# Substitutions in a nanobody against a bacterial EthD domain-containing protein

The target, an EthD domain-containing protein: MYKVVGLLKRPEGVEIEDFHRWWLEEHAEKVKKWPGLVRYCINLATTDDQVYDGVAEVWFDKREQMDSAFSKPEGQRARQSATDGSREIVILLTEEHVMVDG

The starting nanobody, numbered sequentially along its chain: QVQLQESGGGLVQAGGSLRLSCAASGTDFRIDEMGWYRQAPGKERELVAGIDDDGSTNYADSVKGRFTISRDNAKNTVYLQMNSLKPEDTAVYYCAVWVTSVPGLTYSRLYWGQGTQVTVSS

This is the structural model for those sequences.
């Protein structure tokens, strides 16, 4: 499977709990609309002193779907939403290798 | 590493014009999207205008018809032409640039400028 991985850091002066609420309740709604996504997970940092405040994961069946995700209107809106709400964003385009299947 | 240099801010009378510039420099990157945000004291940062790599633009409703975003890909520079300025346009303006790593296109990252003050007197 192929995965878009997004690392986000909250803006200066924003409490981590408020940032996480925005992520789960507002930002996530835009990501859910990406065509072709198979699975979507948000991993919230458990403390406020880590390098990033969380990690989003979006799965696609095919590499082409992952590679074109941000060129589609829904992907552009999701990236805009992330930009509006974050100080730092890093996006990785990855191929998933399952080492232990549970 | 990408560095952003903003310019063009300042003090202007209501009804006047300013042109902001933001030049991106560095190695091993390709610029995907560029945009301008602004933040007034005590307000949340808001999108003003964005432009993607194919030239498609979007604007906040409050600036439509008055502001124009453009980009020069040869110079890795984005511009914001601000006309018919109002006191409510007073804010710190930040450029935002999305880049993708080259070679390989393996990650992308958001960079922010340091900000430039725009003050519109009534």
């Amino acid at each position: 499977m192929y995965k878009v991985v997004g690392l986000l850091k909250r803006p200066e002066g924003v409490e981590i709990e408020d940032f996480h609420r925005w992520w789960l309740e507002e930002h996530a709604e835009k990501v859910k609309k990406w065509p072709g996504l198979v699975r979507y997970c948000i991993n919230l940092a458990t403390t406020d002193d880590q390098v990033y405040d969380g990690v989003a994961e979006v799965w696609f069946d095919k590499r082409e779907q992952m590679d074109s995700a941000f060129s589609k209107p829904e992907g552009q809106r999701a990236r805009q939403s992330a930009t509006d709400g974050s100080r730092e964003i890093v996006i990785l385009l990855t191929e998933e290798h399952v080492m232990v299947d549970g | 590493q990408v560095q952003l240099q903003e310019s063009g801010g300042g003090l202007v009378q209501a009804g006047g014009s300013l042109r902001l510039s933001c030049a991106a420099s560095g190695t091993d990157f390709r610029i995907d999207e560029m945009g301008w945000y602004r933040q007034a004291p005590g307000k949340e940062r808001e999108l003003v205008a964005g432009i993607d790599d194919d030239g498609s633009t979007n604007y906040a409703d409050s600036v439509k018809g008055r502001f124009t975003i453009s980009r020069d890909n040869a110079k890795n520079t984005v511009y914001l032409q601000m006309n018919s300025l109002k006191p409510e346009d007073t804010a710190v303006y930040y450029c935002a640039v999305w880049v993708t790593s080259v070679p390989g296109l393996t990650y992308s990252r958001l960079y922010w400028g340091q900000g430039t003050q725009v003050t519109v007197s009534s």

All structures here are computed, and every gain, loss or tie in binding is a prediction rather than a measurement.

## Y107->W and R109->K

What happens when two CDR3 residues are swapped for close relatives? The nanobody's Y107 rests against target L92, while its R109 forms a salt bridge with target E88 and leans on V90.

Predicted affinity increases, and this variant becomes the incumbent, the design to beat. W107 only grazes target I91 and L92, and K109 keeps the V90 contact without the salt bridge. These contacts do not explain the gain.

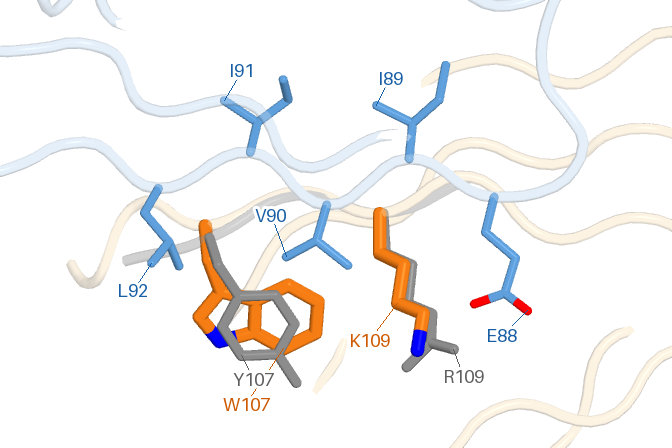
Y107->W and R109->K beside target E88, V90, I91 and L92, with old side chains in gray, new ones in orange and target residues in blue. Here and below, any dashes link polar atoms that lie close in one sampled model; only those that persist from model to model count as bonds in the text.

## W98->E and S108->L

Can CDR3 take a glutamate at 98 and a leucine at 108? W98 lies against target R79, I89 and I91 and hydrogen-bonds to T83. S108 makes a backbone-to-backbone hydrogen bond with target I91.

The variant scores far below the incumbent, and no reliable binding mode emerges. Replacing a broad ring with a charge beside two isoleucines is a plausible cause, though the substitutions are not separated.

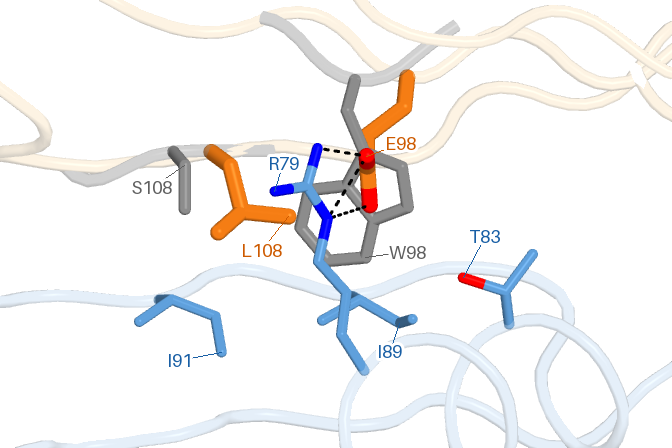
W98->E and S108->L with target R79, T83, I89 and I91.

## W107->Y and L110->W

What if tyrosine returns to 107 and tryptophan goes in at 110? W107 brushes target I91 and L92. L110, also in CDR3, sits against target T83 and I89 and pairs its backbone with that of I89.

Predicted affinity decreases sharply, and the complex cannot be modelled with confidence. The starting design accommodated Y107, so suspicion falls on the bulk of W110.

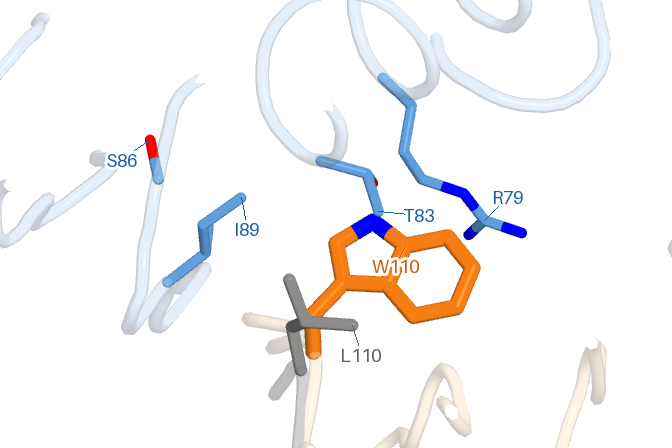
L110->W, laid onto the earlier design's pose, with target R79, T83, S86 and I89.

## K109->R

Does it matter which basic residue occupies 109? The incumbent's lysine contacts target V90.

The two designs rank about the same, so the lysine stays. Arginine also contacts V90 and does not recover the E88 salt bridge, while framework R45 loses its hydrogen bonds to the backbone of target T83 and S86. The tie suggests that W107 supplied the earlier gain.

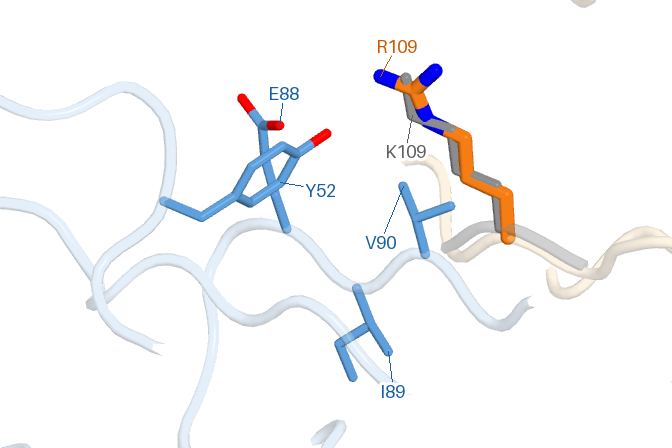
K109->R with target Y52, E88, I89 and V90.

## D54->G

What does glycine do in CDR2? The nanobody's D54 has no consistent contact with the target.

The substitution is predicted to impair binding, and the nanobody's placement becomes uncertain. No lost contact accounts for this. Glycine may loosen the loop, since it allows more backbone conformations.

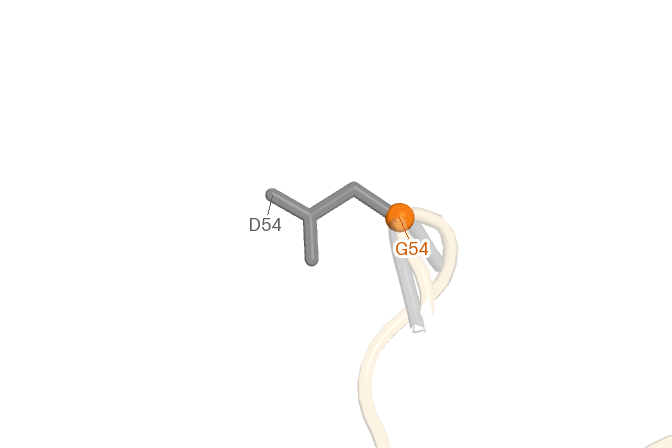
D54->G, laid onto the earlier design's pose, with no target residue close enough to be drawn.

## E33->Q and S108->F

How do a neutral amide in CDR1 and an aromatic ring in CDR3 fare together? E33 forms a salt bridge with target R79, and S108 holds target I91 through its backbone.

This variant ranks better and takes over as the incumbent. Q33 hydrogen-bonds to target R79 and lies against it. F108 keeps the backbone bond and adds side-chain contact with target I91 and L93. Covering those nonpolar residues probably helps, although either substitution could contribute.

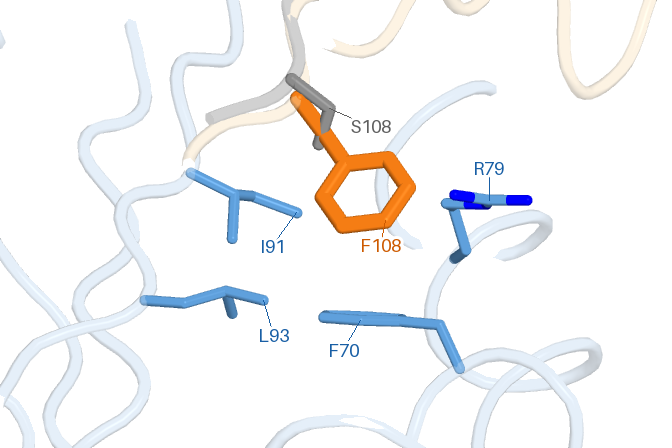
S108->F with target F70, R79, I91 and L93.

## F108->R

Can arginine stand in for the new phenylalanine? F108 touches target I91 and L93 and shares a backbone hydrogen bond with I91.

Predicted affinity drops steeply. The backbone bond survives, but the nonpolar contacts go, and R108 brings its positive charge close to target R79. Repulsion and lost packing likely outweigh a salt bridge that appears between the nanobody's K109 and target E88.

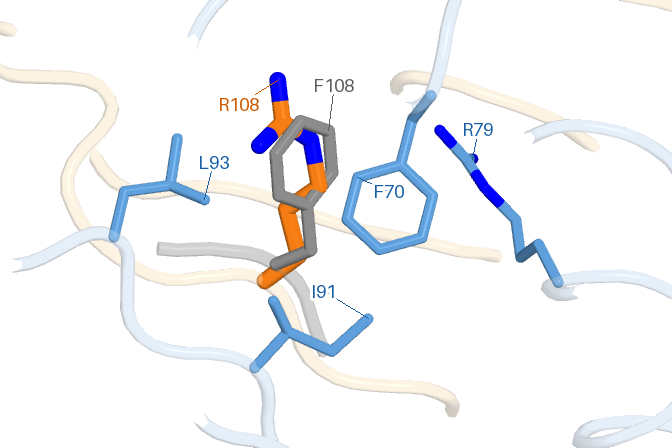
F108->R with target F70, R79, I91 and L93.

## L105->V

What comes of shortening a side chain at the edge of the interface? L105, in CDR3, makes only glancing contact with target D67 and L93.

The substitution is predicted to improve binding, and V105 is carried forward. Valine just brushes target L93, so its own contacts offer little explanation. A compact, branched side chain may suit the loop's shape. In this new incumbent, F108 lies against target F70, R79 and I91.

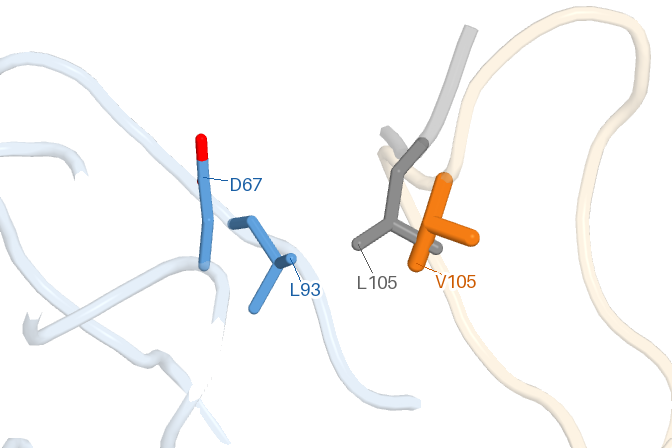
L105->V with target D67 and L93.

## D32->S and F108->L

How do smaller side chains do on two residues that meet target R79? D32, in CDR1, forms a salt bridge with it, and F108 contacts it along with target F70 and I91.

The pair scores below the incumbent. S32 scarcely reaches R79. L108 keeps F70, I91 and the backbone bond but also lets go of R79. The nanobody's Q33 settles against that arginine, apparently without making up for the losses, and either substitution could be responsible.

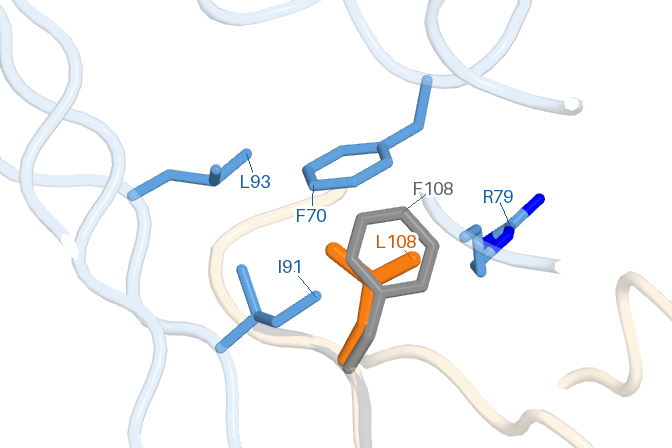
F108->L with target F70, R79, I91 and L93.

## V105->Y and F108->V

What if the aromatic ring sits at 105 and the valine at 108? V105 grazes target L93, while F108 spans target F70, R79 and I91.

This variant ranks far worse, with no dependable model of the complex. Valine may be too short to cover what F108 covers, and tyrosine may fit the loop poorly. The two effects cannot be untangled here.

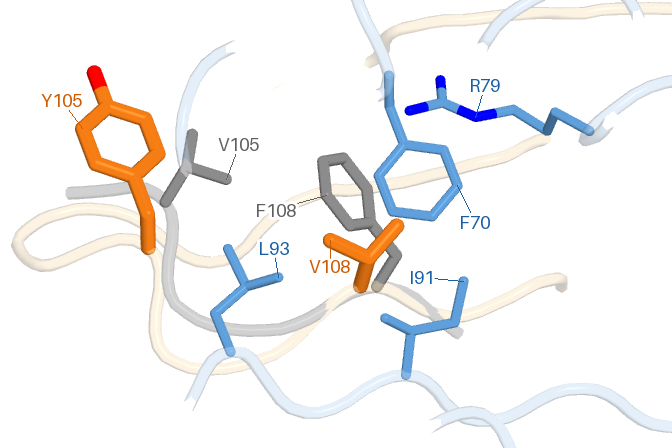
V105->Y and F108->V with target F70, R79, I91 and L93.

## V105->W

What does a large ring at 105 do on its own? The incumbent's valine has only its light touch on target L93.

Predicted affinity decreases. Tryptophan makes the same marginal contact, so its extra surface gains nothing visible. With valine ahead of both leucine and tryptophan, the position seems to prefer a small side chain, for reasons the contacts leave open.

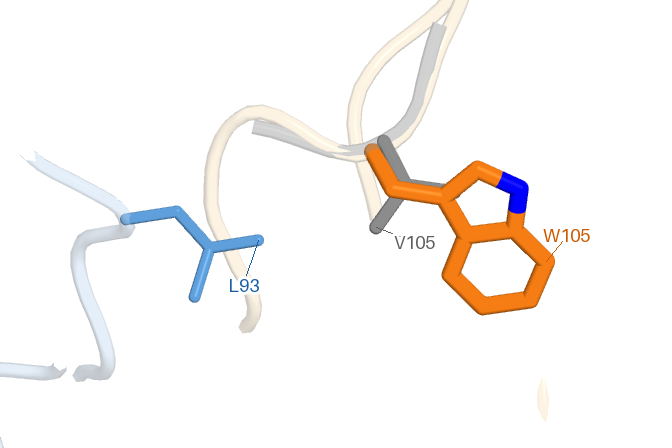
V105->W with target L93.

## D32->F

Can an aromatic ring replace a charge pair? The nanobody's D32 is salt-bridged to target R79.

The variant ranks worse than the incumbent. F32 does lie against R79, but the salt bridge is gone, and the nanobody's F108 trades its R79 contact for target L93. Although aromatic rings can pair well with arginine, this lone substitution suggests that aspartate is the better partner from position 32.

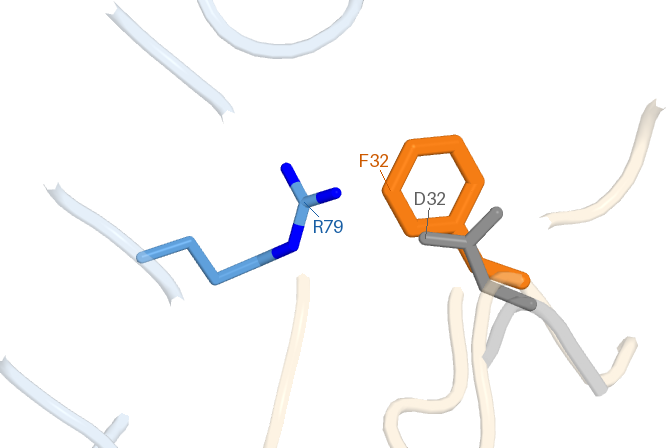
D32->F with target R79.

## F108->Y and L110->E

How does CDR3 respond to more polar side chains? F108 contacts target F70, R79 and I91, and L110 contacts target T83 and I89. Both also hydrogen-bond to the backbone of the target's strand.

The changes are predicted to impair binding severely, and no trustworthy arrangement of the two proteins is found. Burying glutamate against target I89 would be costly, and the tyrosine hydroxyl may add a penalty of its own.

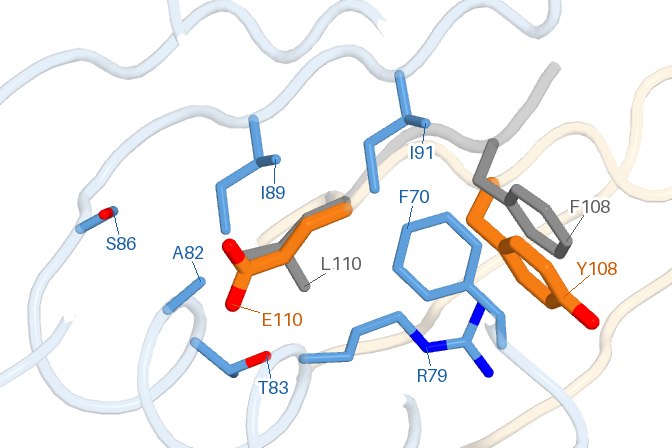
F108->Y and L110->E, laid onto the earlier design's pose, with target F70, R79, T83, I89 and I91.

## W98->R and F108->L

Can arginine and leucine take over from two CDR3 aromatics? W98 and F108 both touch target R79 and I91. W98 also reaches target I89 and T83, and F108 reaches target F70.

The variant falls far below the incumbent and cannot be placed reliably. L108 still gave a defined complex when paired with S32, which points toward R98. It would remove the ring and put a positive charge near target R79.

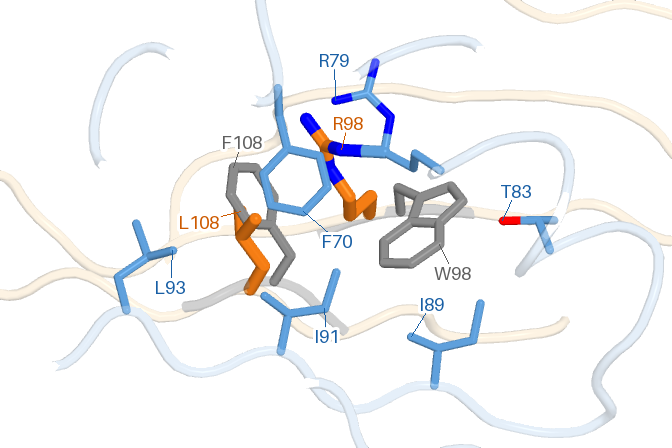
W98->R and F108->L with target F70, R79, T83, I89 and I91.

## Q33->Y and W107->L

What follows from adding a ring in CDR1 and removing one in CDR3? Q33 hydrogen-bonds to target R79, and W107 now rests on target L92.

Predicted affinity decreases greatly, even though several contacts appear. Y33 lies against target R79 and hydrogen-bonds to Q80, and L107 touches target V90 and L92. The nanobody's L47 meets target Q80, its D52 forms a salt bridge with R79, and its F108 shifts from R79 to L93. These contacts do not explain the drop, and a busier interface need not score better.

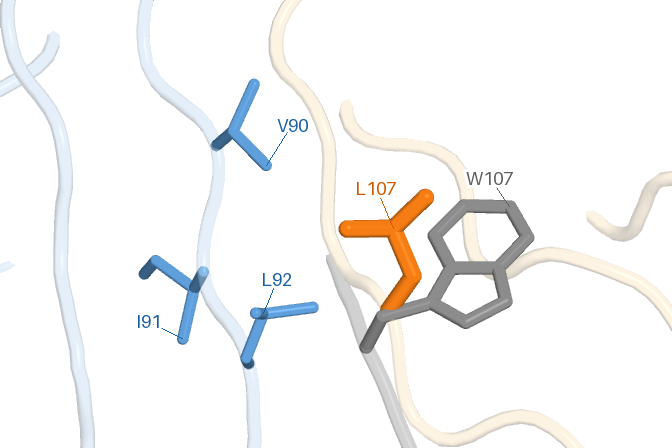
W107->L with target V90, I91 and L92.

## W98->E and F108->Y

Could glutamate at 98 pair with target R79 while 108 stays aromatic? W98 covers target R79, I89 and I91 and hydrogen-bonds to T83. F108 lies against target F70, R79 and I91.

The variant ranks far worse, and its binding mode is unresolved. Every variant with a charge at 98 has lost heavily, which suggests the site needs the tryptophan's nonpolar surface, though each carried a second substitution.

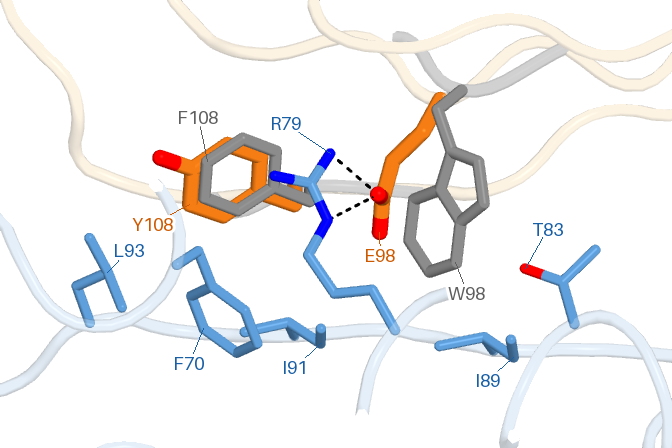
W98->E and F108->Y with target F70, R79, T83, I89 and I91.

## D32->E and L110->F

What if two residues grow while keeping their character? D32 forms its salt bridge with target R79, and L110 fits against target T83 and I89.

The result scores far below the incumbent. E32 retains the salt bridge, and F110 keeps the leucine's contacts while adding target R87. However, framework W112 loses target T83, and F108 moves from target R79 to L93. The larger ring may displace its neighbors, but the longer acid could share the blame.

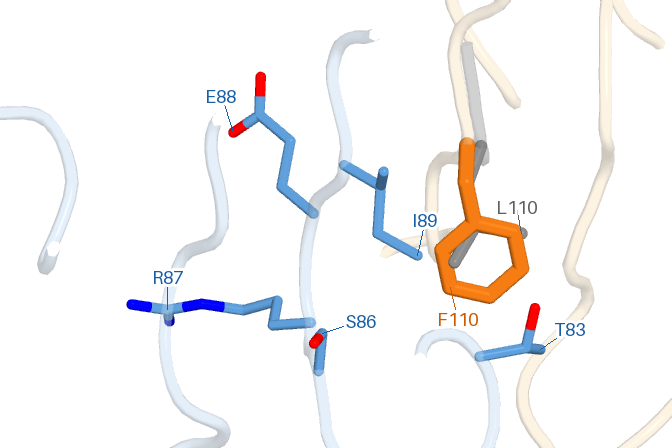
L110->F with target T83, S86, R87 and I89.

## F108->R with V105 in place

Does arginine at 108 behave differently now that 105 is valine? Here F108 contacts target F70, R79 and I91 and keeps its backbone bond to I91.

Predicted affinity again decreases sharply, this time without a credible model of the complex. The same result in both backgrounds supports the inference that a positive charge is a poor fit beside target R79 and its nonpolar neighbors.

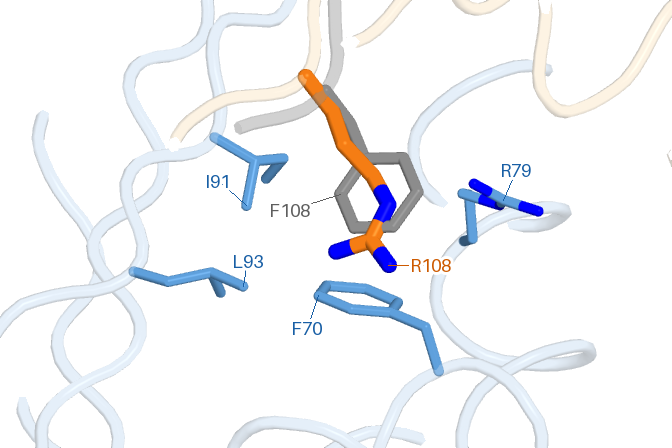
F108->R with target F70, R79, I91 and L93.

## What this target wants from a binder

The best design carries E33->Q, L105->V, Y107->W, S108->F and R109->K. It ranks far better than the starting nanobody, and its predicted interface is moderately confident.

Its sequence: QVQLQESGGGLVQAGGSLRLSCAASGTDFRIDQMGWYRQAPGKERELVAGIDDDGSTNYADSVKGRFTISRDNAKNTVYLQMNSLKPEDTAVYYCAVWVTSVPGVTWFKLYWGQGTQVTVSS

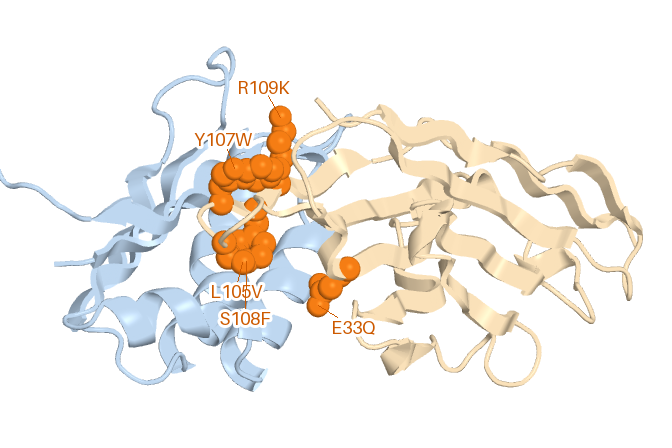
The whole final complex, with the target in pale blue, the nanobody in pale orange and side chains that differ from the start as orange spheres.

The predictions favor a CDR3 that runs along the target's strand, with the backbones of T106, F108 and L110 hydrogen-bonded to target L93, I91 and I89. They favor large aromatics at 98 and 108, covering target F70, R79, I89 and I91, and leucine at 110 against target T83 and I89. Tryptophan suits 107, over target L92. Lysine and arginine serve about equally at 109, and compact valine does best among the residues tried at 105.

On the target's helix, the favored partners for R79 are an aspartate at 32 and a hydrogen-bonding glutamine at 33. Framework Y37, R45 and W112, never varied, add contacts across target Q80, T83, D84, S86 and R87.

The models argue most directly against arginine at 108, phenylalanine at 32, tryptophan at 105 and glycine at 54. Charges at 98 and a charged or bulkier residue at 110 also look unfavorable, though that evidence comes only from paired substitutions.